# Side-chain replacements in a minibinder against a Xenorhabdus DUF2000 protein

The starting design is a 94-residue minibinder that lays a strand and a helix against a DUF2000 domain-containing protein from Xenorhabdus. All structures and outcomes here are model predictions, untested by experiment.

Target: MNDKKCVLVIDKDLPLGVIANTVAVLTLSLGKAHPELVGNNIKNRDGGEHLGITRIPIPILAGTAREIKEIRAQLQSHVTLIDFSNLAKSTKSYEDYSNMLEAASEDSIEYLGIAVYGDKKIIIKQTGNMKLIR

Starting design: SEEIEKLMYIDEEDAPEDVKDKLEVLEDRLEELGIDVSDLEVDIDSIEVEKLDEEEVKKILKQIKKEIDAKEGFSGKIIQEGPYDFEVSLTKKN

Backbone model:
Amino acid sequence: MNDKKCVLVIDKDLPLGVIANTVAVLTLSLGKAHPELVGNNIKNRDGGEHLGITRIPIPILAGTAREIKEIRAQLQSHVTLIDFSNLAKSTKSYEDYSNMLEAASEDSIEYLGIAVYGDKKIIIKQTGNMKLIR
Amino acid sequence: SEEIEKLMYIDEEDAPEDVKDKLEVLEDRLEELGIDVSDLEVDIDSIEVEKLDEEEVKKILKQIKKEIDAKEGFSGKIIQEGPYDFEVSLTKKN
């Protein structure tokens, strides 16, 4: 885990609510793909139980749709990569999303954001020049 | 024509271990561009992370800028937007 890094890259031009939703969807999928990233439950001093949360930082980087697509192409075969696209955003059910994605050419897909998790240096090389969303 | 390449951003929220990793990646990227960083006074791989405070990072980046500037056709730039927020870029003349 110390040799691993996680970052999200989100289209900075999206409305705040869309950015927040995109982050939420991506991190949900990341937690399923890598359940070890979620820590154990913790009892506070009074015995109240707190469900586990992320063990690692998850910086959210500001990018453009173009940059996100380029980073996805470079990293997808080297790290865990989850994407959230216009196809996912525009559909009302997972079945509709699945049908649209199965019919889509890769070049036609536009991404609102990605989550990447894997080797630190590979991820830093592609994302380390990017600023946090502020 | 001139090309600007943003090489690395070191953020106030980076843990010292992450800062070290970023400096190492920055070194690798410079070598890929043909910029020899072997003359740095400090060996980034051997730096103890506890020594990577703002002042030490700034010192290392100034040395890196010097090496970029020494390479014909390149000009380095360090922008500091706060006490610890560093953006490292270069301009390449074609």
């Amino acid at each position: 885990m110390n040799d691993k890094k996680c970052v999200l890259v989100i289209d900075k031009d999206l409305p705040l609510g869309v950015i927040a939703n995109t982050v939420a969807v991506l991190t949900l999928s990341l937690g399923k793909a890598h359940p070890e990233l979620v820590g154990n439950n913790i009892k506070n001093r009074d015995g109240g139980e707190h469900l586990g949360i992320t063990r690692i930082p998850i910086p959210i980087l500001a990018g453009t749709a173009r940059e996100i697509k380029e980073i996805r192409a470079q990293l997808q075969s080297h790290v865990t990569l989850i994407d959230f696209s216009n196809l996912a955003k525009s559909t009302k059910s997972y079945e509709d999303y699945s049908n649209m994605l199965e019919a889509a050419s890769e070049d036609s897909i536009e991404y609102l954001g990605i989550a990447v998790y894997g080797d630190k240096k590979i991820i830093i090389k592609q994302t380390g020049n990017m600023k946090l969303i502020r | 024509s001139e090309e600007i390449e943003k090489l690395m951003y070191i953020d106030e929220e980076d843990a010292p271990e992450d800062v070290k990793d970023k400096l190492e990646v920055l070194e690798d990227r410079l070598e890929e561009l043909g910029i020899d960083v072997s003359d740095l006074e400090v060996d980034i791989d051997s730096i103890e992370v506890e020594k990577l405070d703002e002042e030490e990072v700034k010192k290392i980046l100034k040395q890196i800028k010097k090496e970029i500037d020494a390479k014909e056709g390149f000009s380095g730039k360090i922008i500091q937007e706060g006490p610890y927020d560093f953006e490292v870029s270069l301009t390449k003349k074609n």

The binder's first strand follows a target loop, with backbone hydrogen bonds from K6 to target N129 and from Y9 to target G128. Binder M8, K22 and V25 gather around I124 on a target helix. Acidic binder residues form salt bridges with target K120, K121, K125, K131 and R134.

## E12→D/E24→K/E32→D

Does this variant outperform the starting design at binding? No, it is predicted to underperform.

Reversing the charge at helix position 24 removes a salt bridge to target K121, and the shorter D32 loses one to target K125. Position 12 still only grazes target R134, while binder D11 loses its bridge there. The lost charge pairs probably outweigh gains elsewhere.

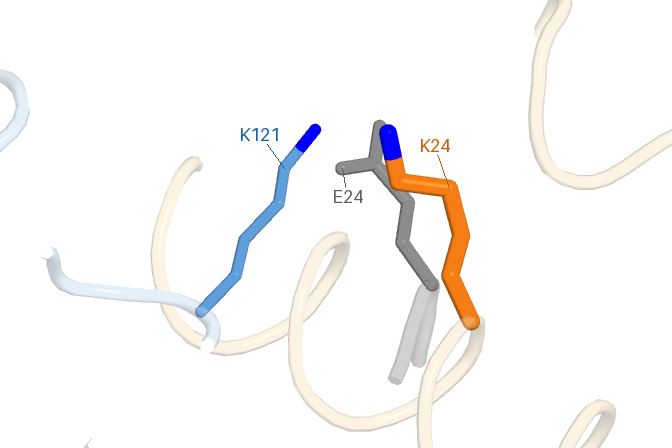
E24→K beside target K121, with the old side chain gray, the new one orange and the target blue. Only one of the repeated predictions is pictured each time, with dashes for its possible hydrogen bonds; some don't hold up in repeat predictions, and the text doesn't count them.

## M8→F/Y9→R/K22→R

Do these replacements disrupt association with the target? Yes, predicted association is severely disrupted.

Originally, M8 and K22 rest on target I124, and Y9 lies against target N129 and K131. The variant cannot be placed reliably, so the cause is uncertain, though extra bulk and positive charge may suit this basic surface poorly.

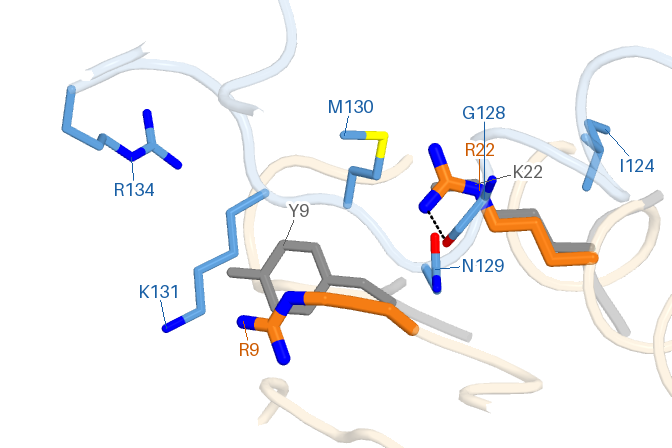
Y9→R and K22→R with target I124, G128 to K131, and R134.

## K6→Y/D21→E

Does this pair leave affinity intact? No, predicted affinity drops sharply.

In the starting design, K6 bonds through its backbone to target N129, and D21 pairs with target K120. Both interactions could in principle survive, but no dependable binding arrangement emerges to explain the loss.

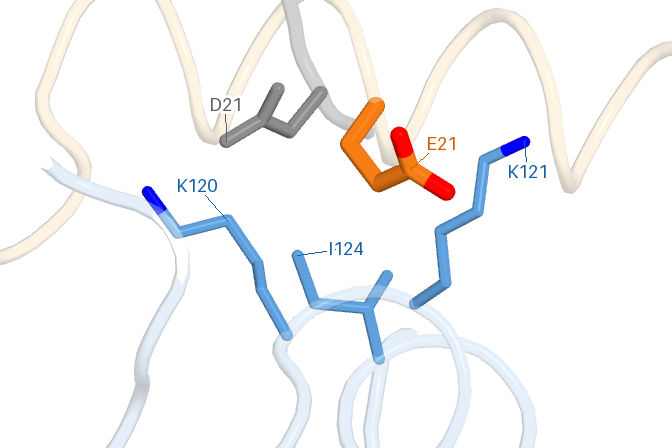
D21→E near target K120, K121 and I124.

## E13→M/D21→V

Does this variant retain, exceed or fall short of the starting design's binding? It exceeds it in the prediction and becomes the best design so far.

Loop residue E13 hardly reaches target L132, whereas methionine settles against both L132 and P59. On the binder's helix, V21 trades a salt bridge with target K120 for packing against K120, K121 and I124. Better nonpolar contact plausibly outweighs this and other lost bridges, though neither replacement can be credited alone.

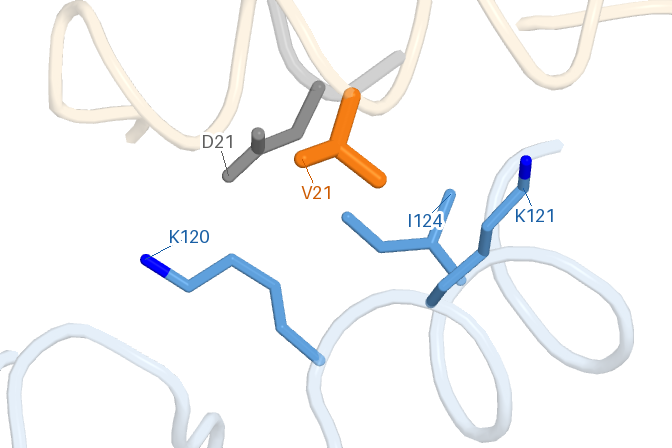
D21→V among target K120, K121 and I124.

## K6→R/Y9→N/D45→E

Is this combination neutral for binding? No, it is predicted to be beneficial, and all three replacements are carried forward.

R6 hydrogen-bonds to the backbone of target N129 and adds packing against N129 and K131, despite the nearby like charge. N9 keeps the backbone bond to target G128 but gives up tyrosine's contacts with M130 and R134. Loop position 45 makes no lasting contact either way, so the gain probably comes from the strand.

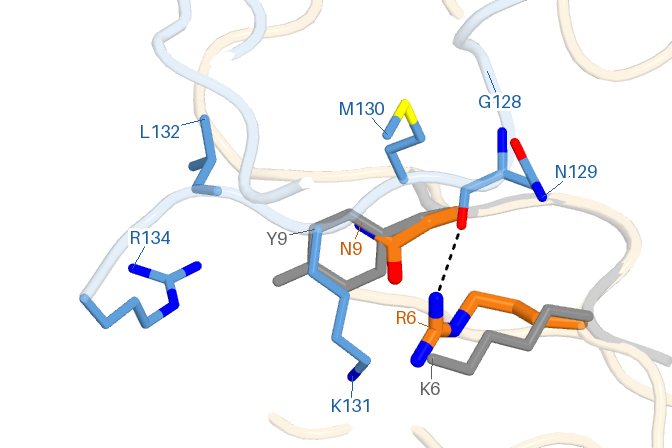
Y9→N and K6→R along target G128 to L132 and R134.

## R6→W/K22→V/D28→E

Does this variant outperform the best design so far? No, its predicted binding is much weaker.

W6 still touches target K131 but loses arginine's hydrogen bond and packing with N129. V22 stays on target I124, and E28 bridges to target K125 as well as K121. That extra bridge apparently cannot offset the changes at positions 6 and 22.

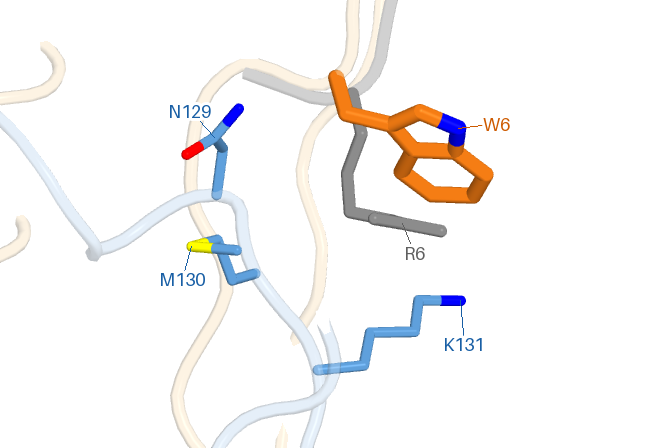
R6→W beside target N129, M130 and K131.

## N9→D/D11→V/K22→N

Does this set disrupt association? Yes, modelled association suffers badly.

Beforehand, N9 bonds to target G128, D11 leans on target L132, and K22 on target I124. With strand, loop and helix altered together, the variant finds no trustworthy placement, and no single cause can be identified.

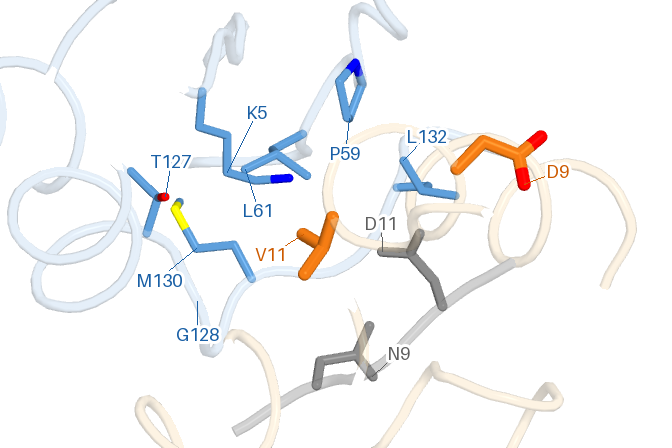
N9→D and D11→V, laid onto the earlier design's pose, near target residues including P59, G128, M130 and L132.

## L7→F/D11→Q/K22→R

Is affinity intact after these replacements? No, computed affinity falls steeply.

F7, like leucine, only brushes the target, while Q11 keeps target L132 and adds a bond to the M130 backbone. R22 keeps target I124 and bonds to the G128 backbone, but brings its charge close to target K5. Repulsion may contribute, and added hydrogen bonds evidently guarantee no gain.

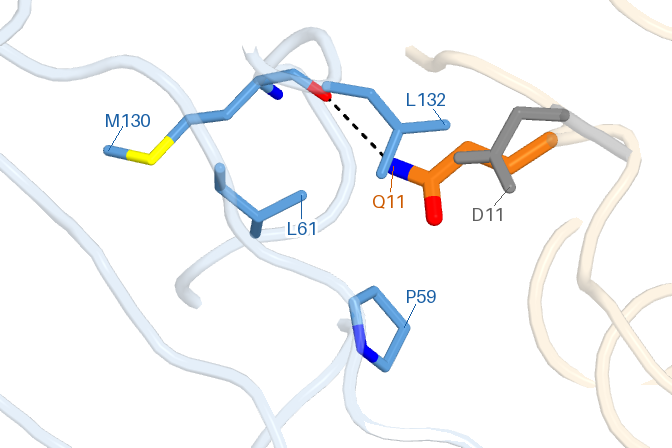
D11→Q with target P59, L61, M130 and L132.

## E17→D/K22→A

Does this variant match, exceed or fall short of the best design so far? Its predicted binding falls far short.

Helix position 17 remains marginal to the interface, while A22 largely loses lysine's contact with target I124. Lysine's long hydrocarbon stem can serve as a packing surface, so its removal is the likelier cause.

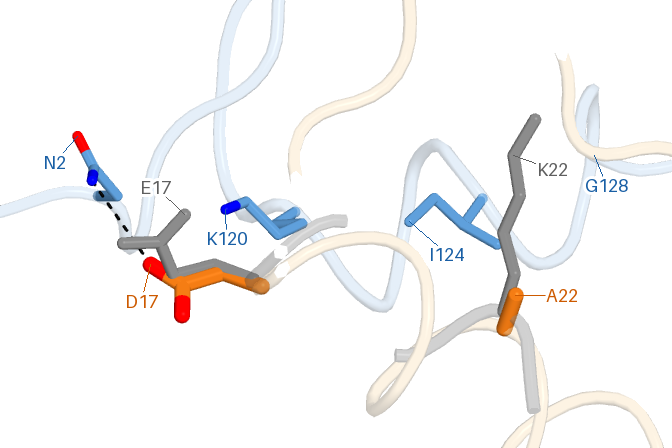
K22→A and E17→D with target N2, K120, I124 and G128.

## E27→A

Is E27→A a neutral change for binding? No, it is computed to be beneficial, and it is kept.

Neither side chain at this helix position has lasting contact with the target, so the contacts do not explain the gain. Alanine's preference for helices is one possible reason.

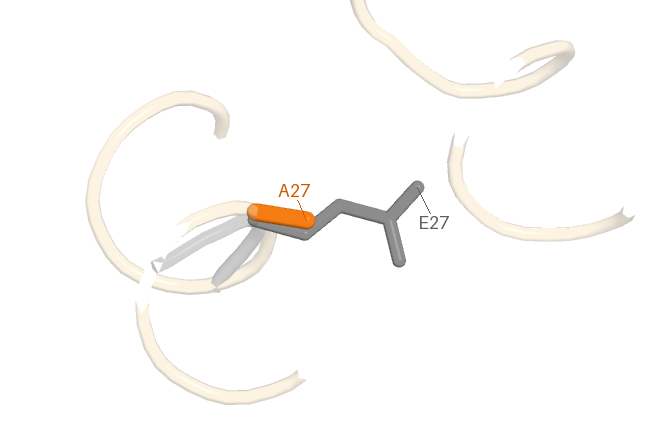
E27→A, with no target residue close enough to draw.

## M13→Y/D18→G

Does this variant bind better than the best design so far? No, it is expected to underperform.

Y13 keeps methionine's contacts with target P59 and L132 and adds P57. G18, however, forfeits salt bridges to target K5 and K120, and glycine tends to loosen helices. Those costs may exceed any benefit from the ring.

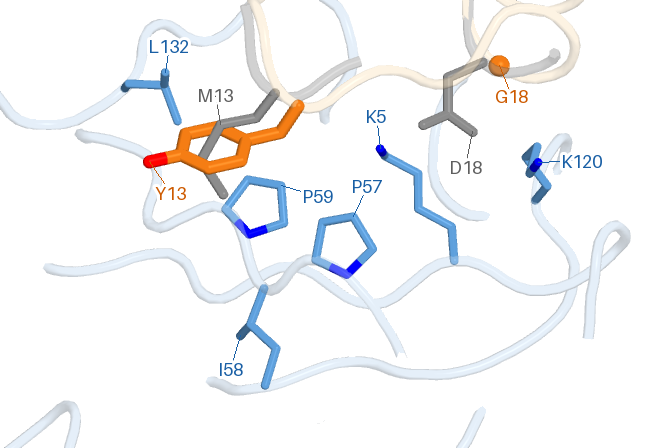
M13→Y and D18→G with target K5, P57 to P59, K120 and L132.

## E12→D/K22→S/V25→A

Do these replacements disrupt association? Yes, a large disruption is predicted.

All three side chains get shorter. D12 loses the salt bridge that E12 now makes with target R134, S22 scarcely reaches target I124, and A25 gives up valine's packing against target K121, I124 and K125. The losses suggest that reach matters here.

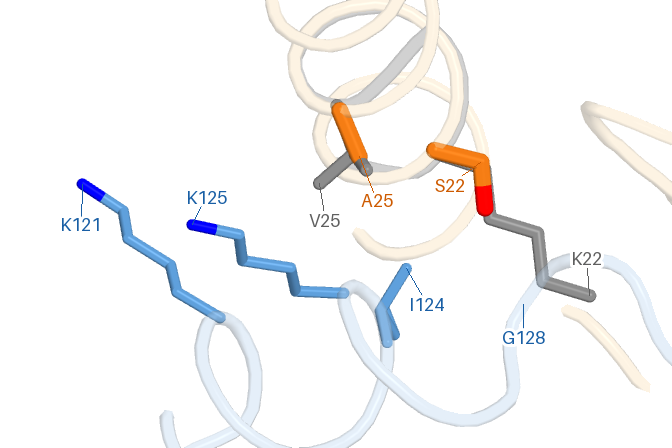
V25→A and K22→S facing target K121, I124, K125 and G128.

## N9→V/V25→Y

Does this variant retain, exceed or fall short of the binding of the best design so far? It is predicted to fall short.

V9 preserves asparagine's contacts, including the backbone bond to target G128. Y25 gains a bond to the backbone of target K125 but leaves K121 and I124, and binder D28 loses its bridge to K121. Tyrosine probably fits this spot less well than compact valine.

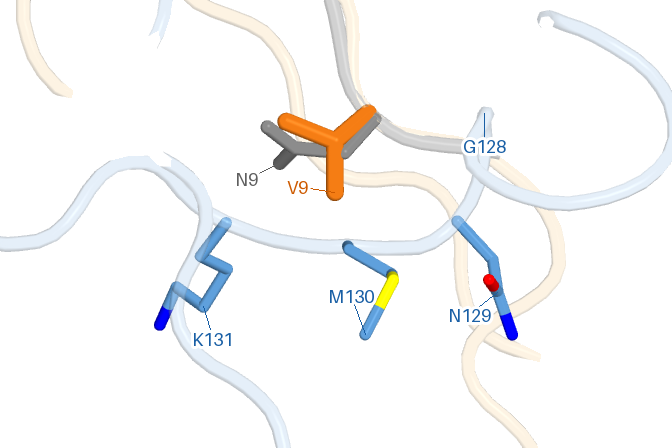
N9→V alongside target G128 to K131.

## K93→H

Is K93→H neutral as far as binding goes? Yes, predicted binding is about the same.

Neither lysine nor histidine engages the target from this position on the third strand. The replacement is not carried forward.

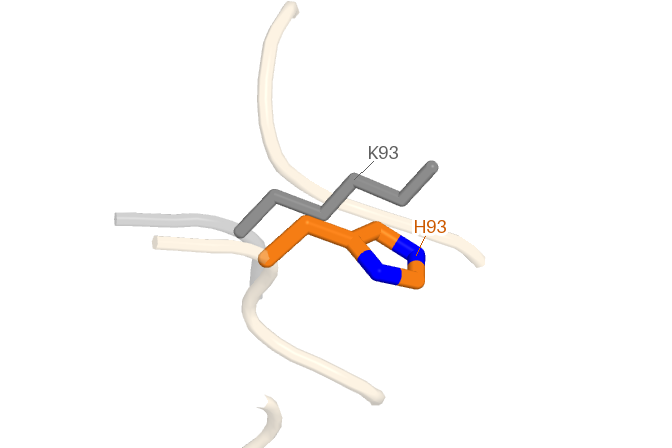
K93→H, with no target residue near enough to show.

## E12→L/D18→E

Does this variant outperform the best design so far? No, its modelled binding is far poorer.

L12 cannot form glutamate's salt bridge with target R134. E18 keeps both bridges to target K5 and K120 and adds packing against K120. The contacts point toward position 12, although a cost from the longer E18 cannot be excluded.

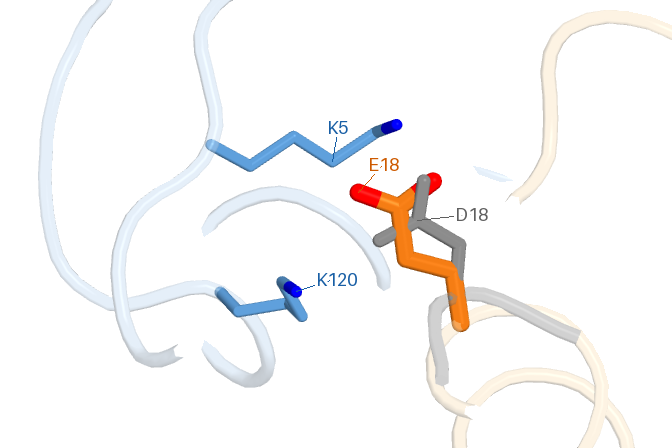
D18→E with target K5 and K120.

## V21→I/K22→I/D85→H

Does this combination disrupt association? Yes, in the prediction it does so severely.

Both isoleucines keep their predecessors' packing partners, including target I124. On the third strand, H85 loses aspartate's bridge to target R134. These contacts explain so large a drop poorly, but touching I124 may be only part of what binder K22 contributes.

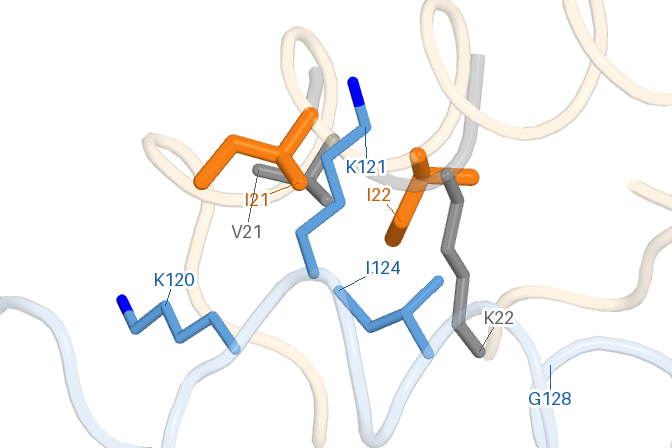
V21→I and K22→I with target K120, K121, I124 and G128.

## M8→I/D85→Q

Does this pair leave affinity intact? Yes, predicted affinity is essentially intact, though the pair is not adopted.

I8 rests on target G128 as methionine does. Q85 loses the bridge to target R134 and some helix contacts with target K121 lapse, while binder E81 gains a bridge to target K131. The D85 bridge thus appears dispensable, at least here.

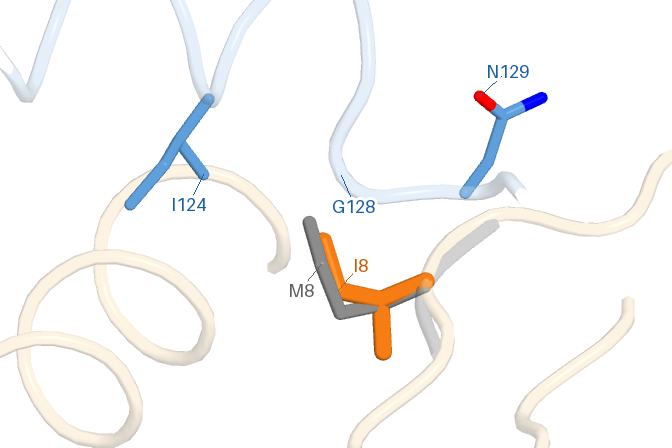
M8→I near target I124, G128 and N129.

## A15→T/R29→K

Does this variant equal, exceed or fall short of the best design so far? It exceeds it in predicted binding, and both replacements are kept.

In the binder's loop, T15 reaches target P57, where alanine makes no lasting contact. K29 loses arginine's bond to the backbone of target K125, while binder M8 regains contact with target I124. The added packing is a plausible source of the gain.

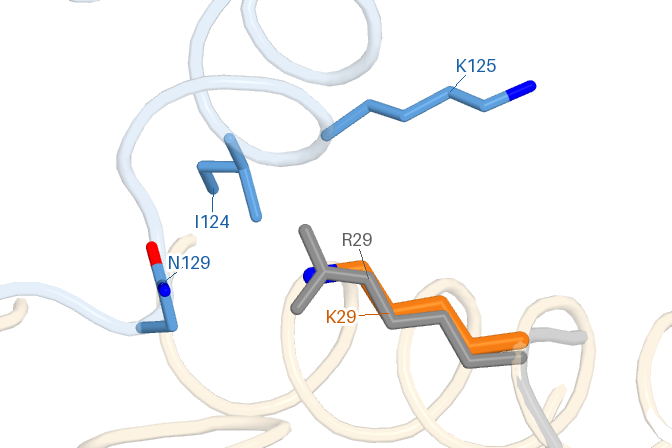
R29→K near target I124, K125 and N129.

## D11→Y/E17→N

Is this pair neutral for binding? No, it is predicted to be detrimental.

Y11 keeps target L132 and adds P59, L61 and a bond to the M130 backbone, while N17 turns a glancing contact with target K120 into a hydrogen bond. However, binder N9 loses its packing against target N129 and K131, and binder E12 its bridge to R134. Accommodating the ring may unsettle these neighbours.

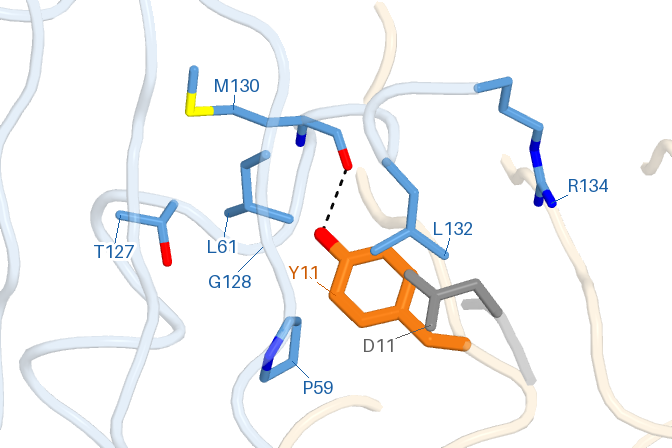
D11→Y among target residues including P59, L61, M130, L132 and R134.

## The resulting design

The overall best design carries K6→R/Y9→N/E13→M/A15→T/D21→V/E27→A/R29→K/D45→E. It is predicted to bind far better than the starting design, through a confidently modelled interface.

Sequence: SEEIERLMNIDEMDTPEDVKVKLEVLADKLEELGIDVSDLEVDIESIEVEKLDEEEVKKILKQIKKEIDAKEGFSGKIIQEGPYDFEVSLTKKN

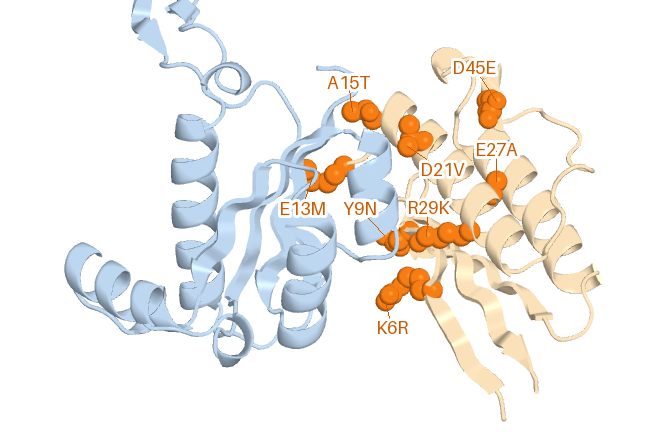
The whole final complex, with the target pale blue, the binder pale orange and side chains that differ from the start as orange spheres.

## What does this target want from a binder?

The predictions favor a strand hydrogen-bonded to target G128 and N129, with binder R6 and N9 lying against target K131. They also favor compact valines at binder positions 21 and 25 against target I124 and its neighbouring lysines. In the binder's loop, M13 and T15 together cover the nonpolar patch of target P57, P59 and L132.

Around this packing, acidic side chains suit the target's positive charges, notably binder D18 for target K5 and K120, and binder E12 for target R134.

The predictions argue against removing those acids, or making position 25 much smaller or larger. Above all, they favor keeping binder K22: every variant that replaces it fares far worse, although each also carries other replacements.